The target is the anaerobic benzoate catabolism transcriptional regulator from Terricaulis silvestris.

Target sequence: MGLKTMKRDERRATATDAAIGKRIRARRLAIAMTQERLAELLGLTFQQVQKYEKGVNRVAASRLFDIAAALNAPLDYFFEGVTSPVTRRAKRGKEAA

Starting binder sequence: SEEVKKAEETFYKKFSGIVETILKNDNLTEEQFKAQYELLVNVGKIYLEVAKKAPDVSEEEYKKILKSVLIYIVFLKLLIEEKKEEIKLLNN

Predicted structure:
């Protein structure tokens, strides 16, 4: 088991991950924050923030909590528009994996 | 109503406190994780009961509240699983 293998298994991006990333980008833009500033607040590179916003990387629960705080938005904001069967499937897929 | 708003505030404040406890603490036991999870579930049940009985909460509004409570509870479960794995790696 390699780190790359674990990351690929955990990072199989879903429509849910893309929807969360879009909400992150939308809120960041609404409060006029740059990707660099958000990355600074999170201790990340701006490339990592870009990947989250594009849905390329799955956002871990602890990271989403920090993002919500940095963007001054309630947690459920990031799940708006992800209440479809895709959201439920992504959660089951995570548990099954 | 004011009762619903109070129950809502209590739920979200409890959630935030629980998350901070989990993130700041590397020494939580399985029993302590379960207690934190059950605390949120119990406060969530109270919030839902208050919302269900409130005459100013429509069925559509109640369904939105239920969905939000479930999202927060599922989120907490995922956070606990992440933290347990982190602790396991530290103790390995």
């Amino acid at each position: 088991m390699g780190l790359k293998t674990m990351k690929r298994d955990e990072r199989r991006a879903t429509a849910t991950d893309a929807a969360i990333g879009k909400r992150i980008r939308a809120r960041r833009l609404a409060i006029a924050m740059t990707q660099e500033r958000l990355a600074e607040l999170l201790g990340l590179t701006f490339q990592q923030v870009q990947k989250y916003e594009k849905g390329v990387n799955r956002v871990a629960a602890s990271r989403l909590f920090d993002i919500a705080a940095a963007l001054n938005a309630p947690l459920d904001y990031f799940f708006e528009g992800v209440t479809s069967p895709v959201t439920r499937r992504a959660k089951r897929g995570k548990e099954a994996a | 109503s004011e009762e619903v708003k109070k129950a809502e505030e209590t739920f979200y404040k409890k959630f935030s406190g629980i998350v901070e406890t989990i993130l700041k603490n590397d020494n939580l036991t399985e029993e302590q994780f379960k207690a934190q999870y059950e605390l949120l579930v119990n406060v969530g049940k109270i919030y839902l009961e208050v919302a269900k009985k409130a005459p100013d909460v429509s069925e559509e509004e109640y369904k939105k509240i239920l969905k939000s409570v479930l999202i927060y509870i599922v989120f907490l479960k995922l956070l606990i699983e992440e933290k347990k794995e982190e602790i396991k790696l530290l103790n390995n």

The structures described here, and the verdicts on each mutation, are computed predictions, not laboratory measurements.

### Step 1: Position 12

The first mutation is tyrosine 12 to valine, in the binder's first helix. In terms of binding the target, it presumably makes the binder superior to the starting design. Tyr12 only grazes the target's Asp76, and Val12 has no lasting contact at all. The binder shifts in its modelled pose: Glu20 now lies against the target's Phe65 and Ile71 against Asp76, while Leu23 loses its firm contact with Phe65. The gain may come from this resettling, since Val12 itself contributes no contact. The valine variant becomes the current lead.

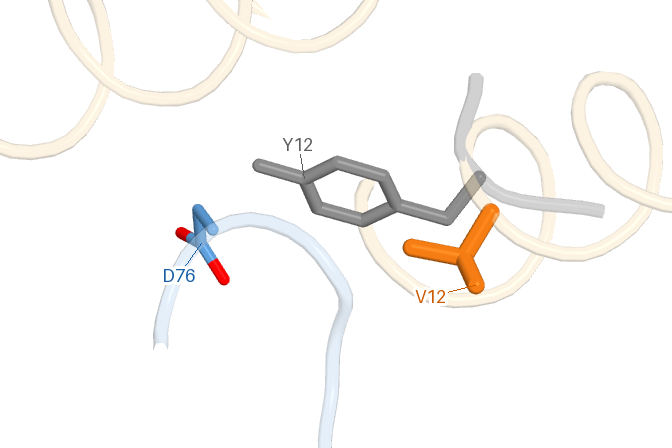
Close-up of tyrosine 12 to valine, with the old side chain in gray, the new one in orange and the target's Asp76 in blue. Here and below, any dashes link polar atoms that lie close in one sampled model; some don't hold up in repeat predictions, and the text doesn't count them.

### Step 2: Position 71

Next is isoleucine 71 to leucine, in the binder's third helix. Predicted outcome: loss of affinity, plain but not drastic. Ile71 rests on the target's Asp76 and Phe79, and Leu71 touches the same two residues after a shift in pose. Leucine is as greasy as isoleucine and of the same size, differing only in where it branches, so shape may matter here; the contact list alone does not explain the loss. The current lead keeps its isoleucine.

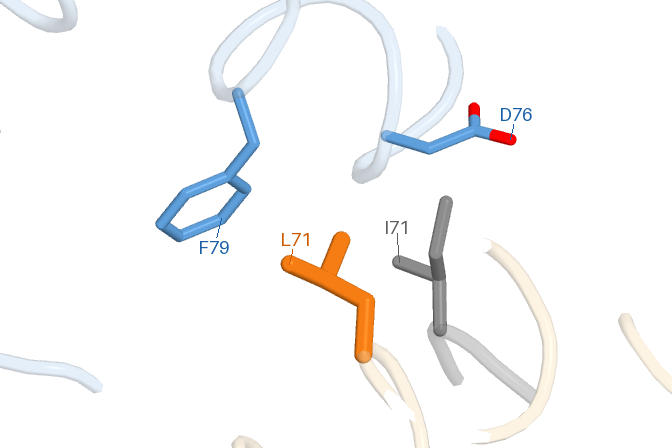
Close-up of isoleucine 71 to leucine, with the target's Asp76 and Phe79.

### Step 3: Position 71 again

The same residue is now changed from isoleucine 71 to serine. Bearing this substitution, the binder is predicted to bind the target far less strongly than the current lead. The model cannot place the serine variant reliably, so its new contacts cannot be read. What is at stake is the apolar contact of Ile71 with the target's Phe79 and Asp76. Serine is small and polar, and probably cannot replace that greasy surface. The lead is unchanged.

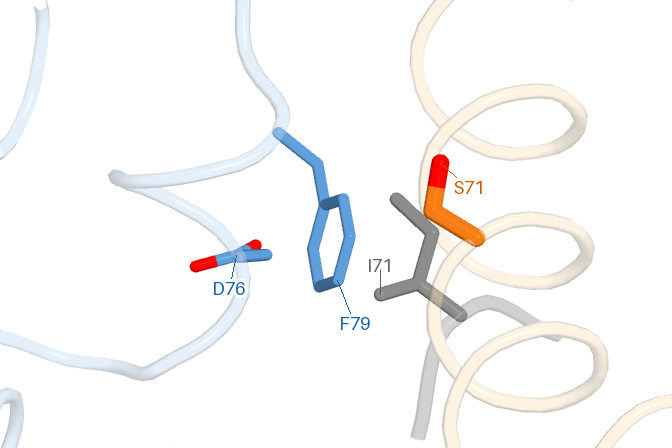
Close-up of isoleucine 71 to serine, with the target's Asp76 and Phe79.

### Step 4: Position 23

Here leucine 23 becomes phenylalanine, in the first helix. Where this mutation is made, the binder's modelled affinity slips badly. Leu23 makes only light contact with the target's Ser62 and Phe65. Phe23 presses firmly on Ser62, and Glu82 gains a hydrogen bond to Ser62, but Glu20 leaves Phe65 and Glu82 no longer lies against Ala60 and Ala61. The likely reason is bulk: the larger ring seems to win its own contact at the expense of its neighbours'. The lead retains Leu23.

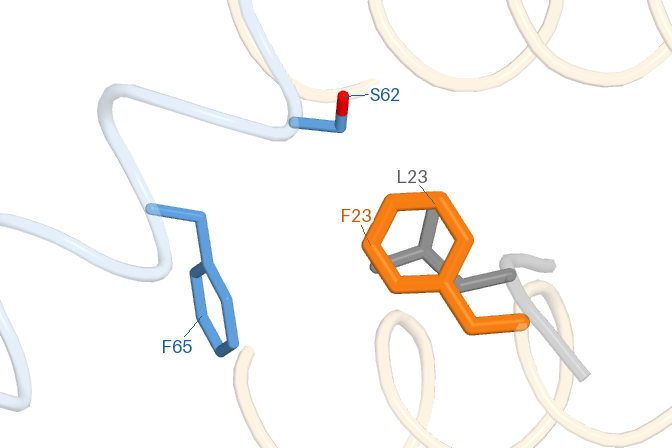
Close-up of leucine 23 to phenylalanine, with the target's Ser62 and Phe65.

### Step 5: Position 79

Leucine 79 to glutamine is the next mutation, in the third helix. Predicted affinity class: severely compromised. In the current lead, Leu79 covers the target's Ala61 and Ser62. No dependable pose emerges for Gln79, so what it would touch is unknown. Glutamine is close to leucine in size but polar, which suggests that the loss of greasy character is what hurts. The lead stands.

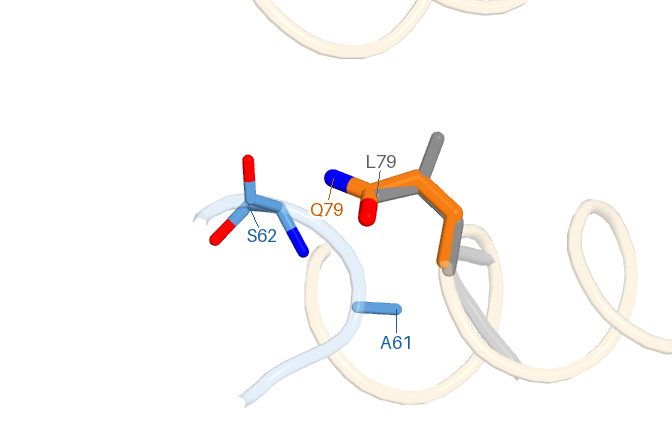
Close-up of leucine 79 to glutamine, the variant laid onto the earlier design's pose, with the target's Ala61 and Ser62.

### Step 6: Position 82

Glutamate 82 to lysine reverses a charge near the end of the third helix. Scoring it suggests much poorer binding to the target. Glu82 lies against the target's Ala60 and Ala61, and its side chain hydrogen-bonds to the backbone of Ala61 and Ser62. The lysine variant has no pose that can be trusted. Lysine is long enough to reach, but it carries a positive charge and cannot accept a hydrogen bond as a carboxylate can, a plausible cause of the loss. Glu82 stays in the lead.

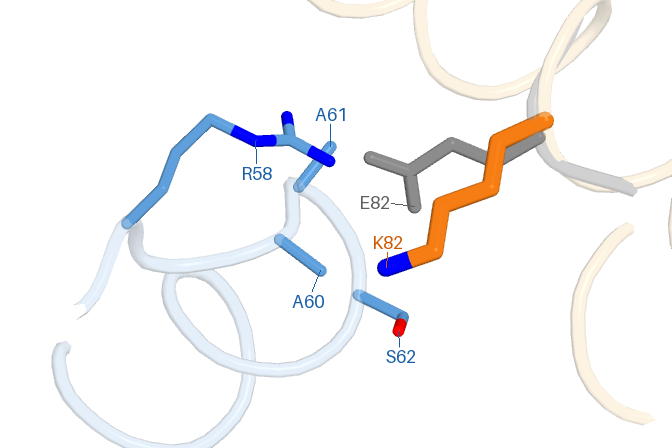
Close-up of glutamate 82 to lysine, the variant laid onto the earlier design's pose, with the target's Arg58, Ala60, Ala61 and Ser62.

### Step 7: Position 79 again

Leucine 79 is tried once more, this time as arginine. In terms of binding the target, the mutation presumably makes the binder far inferior to the current lead. As with glutamine, the variant cannot be placed with confidence. Leu79's contacts with the target's Ala61 and Ser62 are apolar and compact, while arginine is long and charged. Both replacements give up a greasy side chain for a polar one, which fits the shared result. The lead does not change.

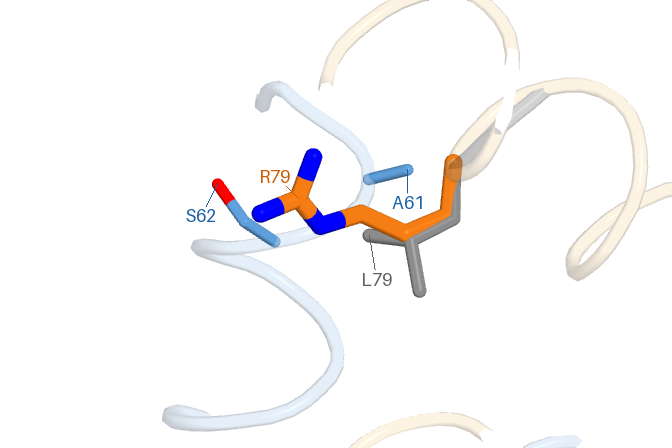
Close-up of leucine 79 to arginine, the variant laid onto the earlier design's pose, with the target's Ala61 and Ser62.

### Step 8: Position 20

Glutamate 20 to aspartate shortens an acidic side chain in the first helix. Predicted outcome: a large loss of affinity. Glu20 lies along the target's Phe65; Asp20 reaches nothing steadily. Leu23 picks up Phe65 and Glu82 gains a hydrogen bond to Ser62, but Ile71 loses Asp76 and Phe75 loses Phe79. The charge is the same, so the shorter reach is the probable culprit. Glu20 remains in the lead.

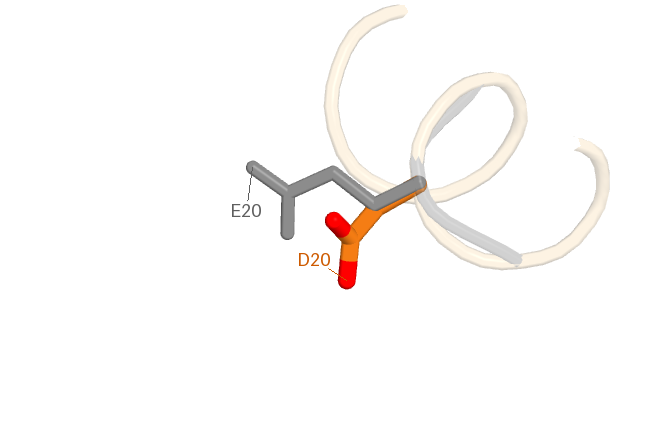
Close-up of glutamate 20 to aspartate, the old binder laid onto the new pose.

### Step 9: Position 75

The next mutation is phenylalanine 75 to methionine, in the third helix. Bearing it, the binder is predicted to bind the target far less strongly. Phe75 sits among the target's Ala61, Leu64, Phe65, Leu75 and Phe79, more partners than any other binder side chain has. Met75 yields no reliable pose. Methionine is greasy but flexible and not aromatic, so the loss of a flat, rigid ring may be to blame. The lead keeps Phe75.

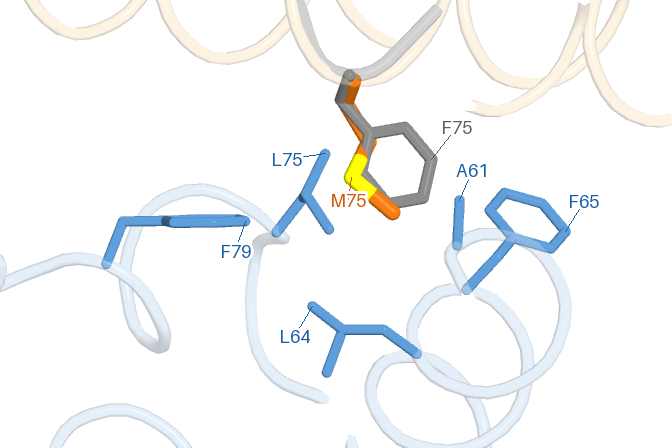
Close-up of phenylalanine 75 to methionine, the variant laid onto the earlier design's pose, with the target's Ala61, Leu64, Phe65, Leu75 and Phe79.

### Step 10: Position 16

Serine 16 to lysine puts a long, positively charged side chain on the first helix. Where this mutation is made, the binder's modelled affinity climbs. Ser16 just brushes the target's Phe65, and Lys16 does little more, though the pose shifts. The contacts therefore do not account for the gain. The lysine variant becomes the current lead, now carrying Val12 and Lys16.

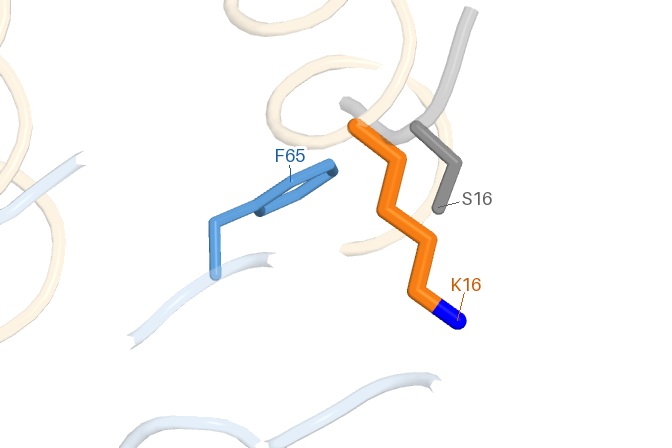
Close-up of serine 16 to lysine, with the target's Phe65.

### Step 11: Position 68

Serine 68 to aspartate is made in the third helix. Predicted affinity class: severely compromised. Ser68 hydrogen-bonds to the target's Asp76. The aspartate variant has no trustworthy pose, but the chemistry offers a likely reason: a second negative charge beside Asp76 would tend to repel it, where a neutral hydroxyl can bond. Ser68 stays in the lead.

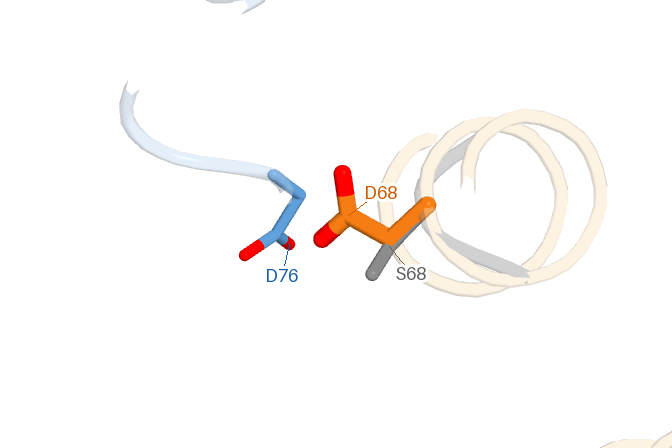
Close-up of serine 68 to aspartate, the variant laid onto the earlier design's pose, with the target's Asp76.

### Step 12: Position 75 again

Phenylalanine 75 is now changed to tyrosine, which keeps the ring and adds a hydroxyl. Scoring this mutation suggests much poorer binding to the target. Tyr75 still lies against the target's Ala61, Leu75 and Phe79, and its side chain gains a hydrogen bond to the backbone of Ala61, but contact with Leu64 and Phe65 is lost as the pose shifts. The polar hydroxyl seems to fit poorly in a greasy site, and the new bond does not make up for it. The lead is unchanged.

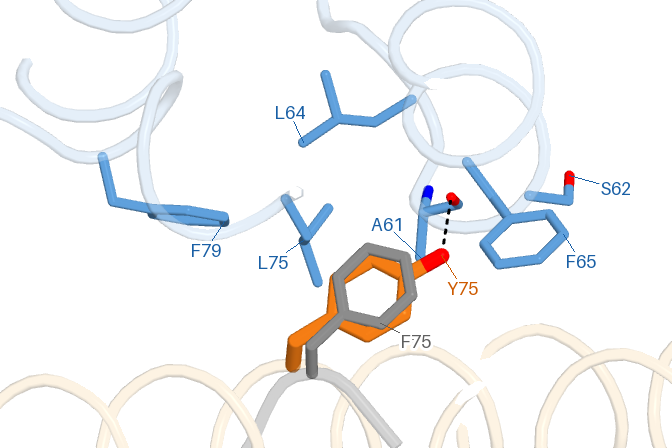
Close-up of phenylalanine 75 to tyrosine, with the target's Ala61, Ser62, Leu64, Phe65, Leu75 and Phe79.

### Step 13: Position 82 again

Glutamate 82 to aspartate keeps the acid but trims its length. In terms of binding the target, it presumably makes the binder far inferior to the current lead. Glu82's contacts with the target's Ala60 and Ala61, and its bonds to the backbone of Ala61 and Ser62, are what the change puts at risk; the variant's own pose is too uncertain to read. With charge conserved, insufficient reach is the natural suspect. The lead holds on to Glu82.

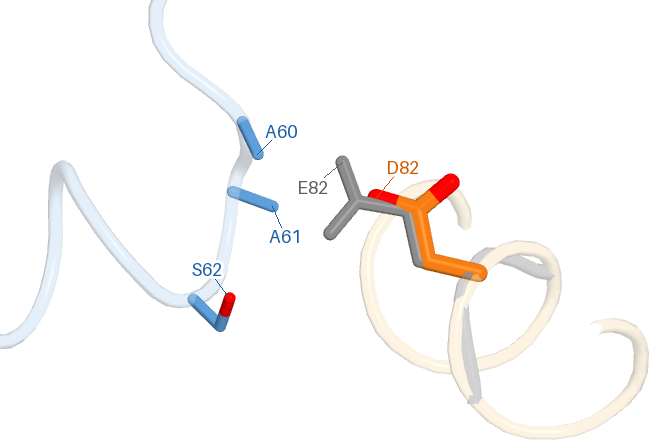
Close-up of glutamate 82 to aspartate, the variant laid onto the earlier design's pose, with the target's Ala60, Ala61 and Ser62.

### Step 14: Position 74

Valine 74 to serine is made in the third helix. Predicted outcome: gain of affinity. Val74 has no steady contact with the target, whereas Ser74 rests against Pro85 in a target loop. The pose shifts: Ile71 also reaches Pro85 and Leu78 reaches Ala61, while Glu82 gives up its bond to the backbone of Ser62 but keeps the one to Ala61. The extra contacts with the loop plausibly underlie the gain. This variant becomes the current lead, with Val12, Lys16 and Ser74.

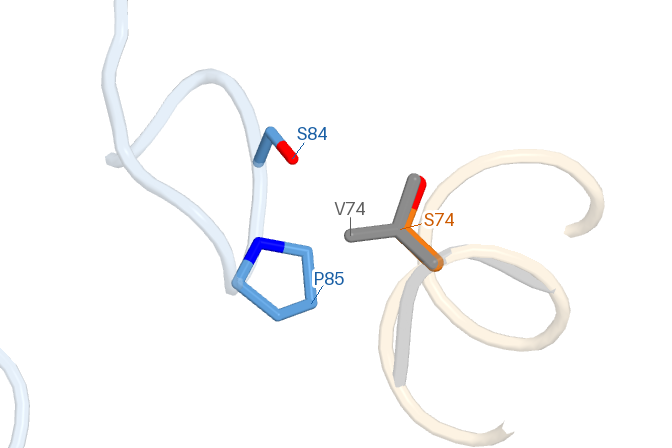
Close-up of valine 74 to serine, the old binder laid onto the new pose, with the target's Ser84 and Pro85.

### Step 15: Position 82, a third time

Glutamate 82 to methionine removes the charge while keeping a long side chain. Bearing this mutation, the binder is predicted to bind the target far less strongly. Glu82 now lies against the target's Ala60 and Ala61 and bonds to the backbone of Ala61. Met82 cannot be placed confidently. It could still offer greasy contact, but it has no carboxylate to hold that backbone, which probably explains the loss. The lead remains as it was.

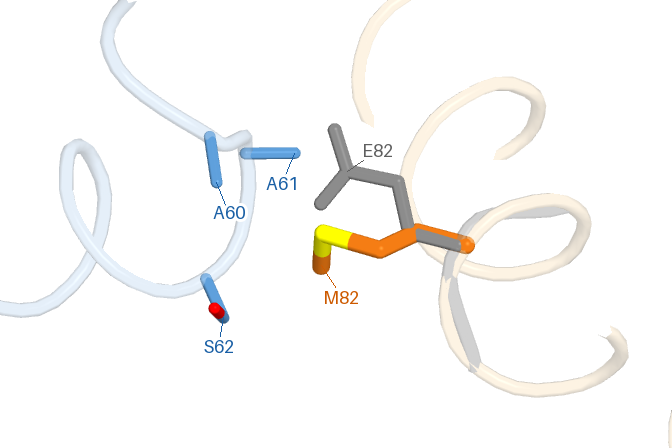
Close-up of glutamate 82 to methionine, the variant laid onto the earlier design's pose, with the target's Ala60, Ala61 and Ser62.

### Step 16: Position 8

Glutamate 8 to lysine reverses a charge in the first helix. Where it is made, the binder's predicted affinity is essentially preserved. Neither Glu8 nor Lys8 has a steady contact with the target, which fits the lack of effect. The lead carries on without this mutation.

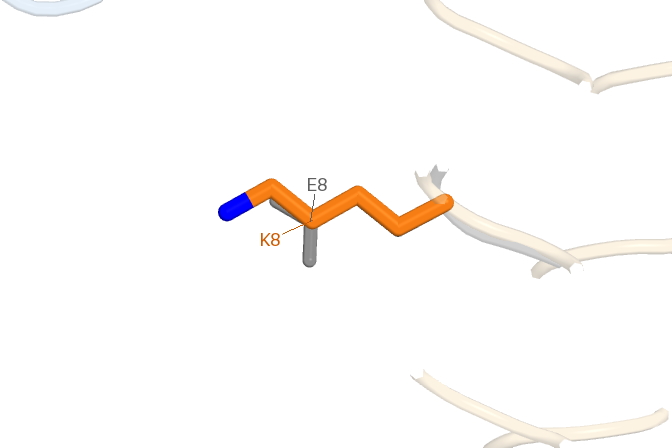
Close-up of glutamate 8 to lysine.

### The final design

The best design is the lead from step 14, which differs from the start by Val12, Lys16 and Ser74. It is predicted to bind far better than the starting binder, and its modelled interface is confident.

Final binder sequence: SEEVKKAEETFVKKFKGIVETILKNDNLTEEQFKAQYELLVNVGKIYLEVAKKAPDVSEEEYKKILKSVLIYISFLKLLIEEKKEEIKLLNN

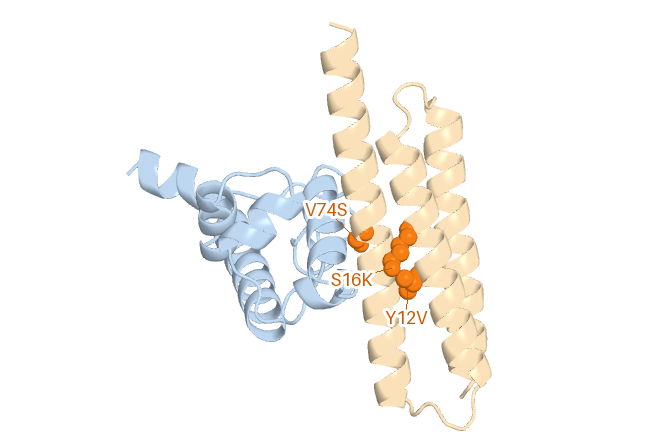
The whole final complex, target in pale blue and binder in pale orange, with the side chains that differ from the start as orange spheres.

### What this target wants from a binder

The predictions favor a greasy third helix set against the target's Ala61, Leu64, Phe65, Leu75 and Phe79. Phe75 is its centre, and an aromatic ring without a polar group is preferred there: methionine and tyrosine both fare far worse. Position 79 calls for an apolar side chain over Ala61 and Ser62, not glutamine or arginine. Position 71 favors isoleucine; leucine costs something and serine much more.

The polar positions are just as exacting. Position 82 needs both the carboxylate and the length of glutamate to hold the backbone of Ala61, as lysine, aspartate and methionine all fail in the predictions. Position 68 suits a small neutral hydroxyl beside Asp76, and added negative charge is best avoided there. On the first helix, glutamate 20 appears to need its full length to reach Phe65, and leucine 23 is better not enlarged to phenylalanine.

Gains are predicted at the margins: serine at 74, near Pro85, and, for reasons the contacts leave unclear, valine at 12 and lysine at 16. Position 8, away from the target, seems free to vary, at least between glutamate and lysine.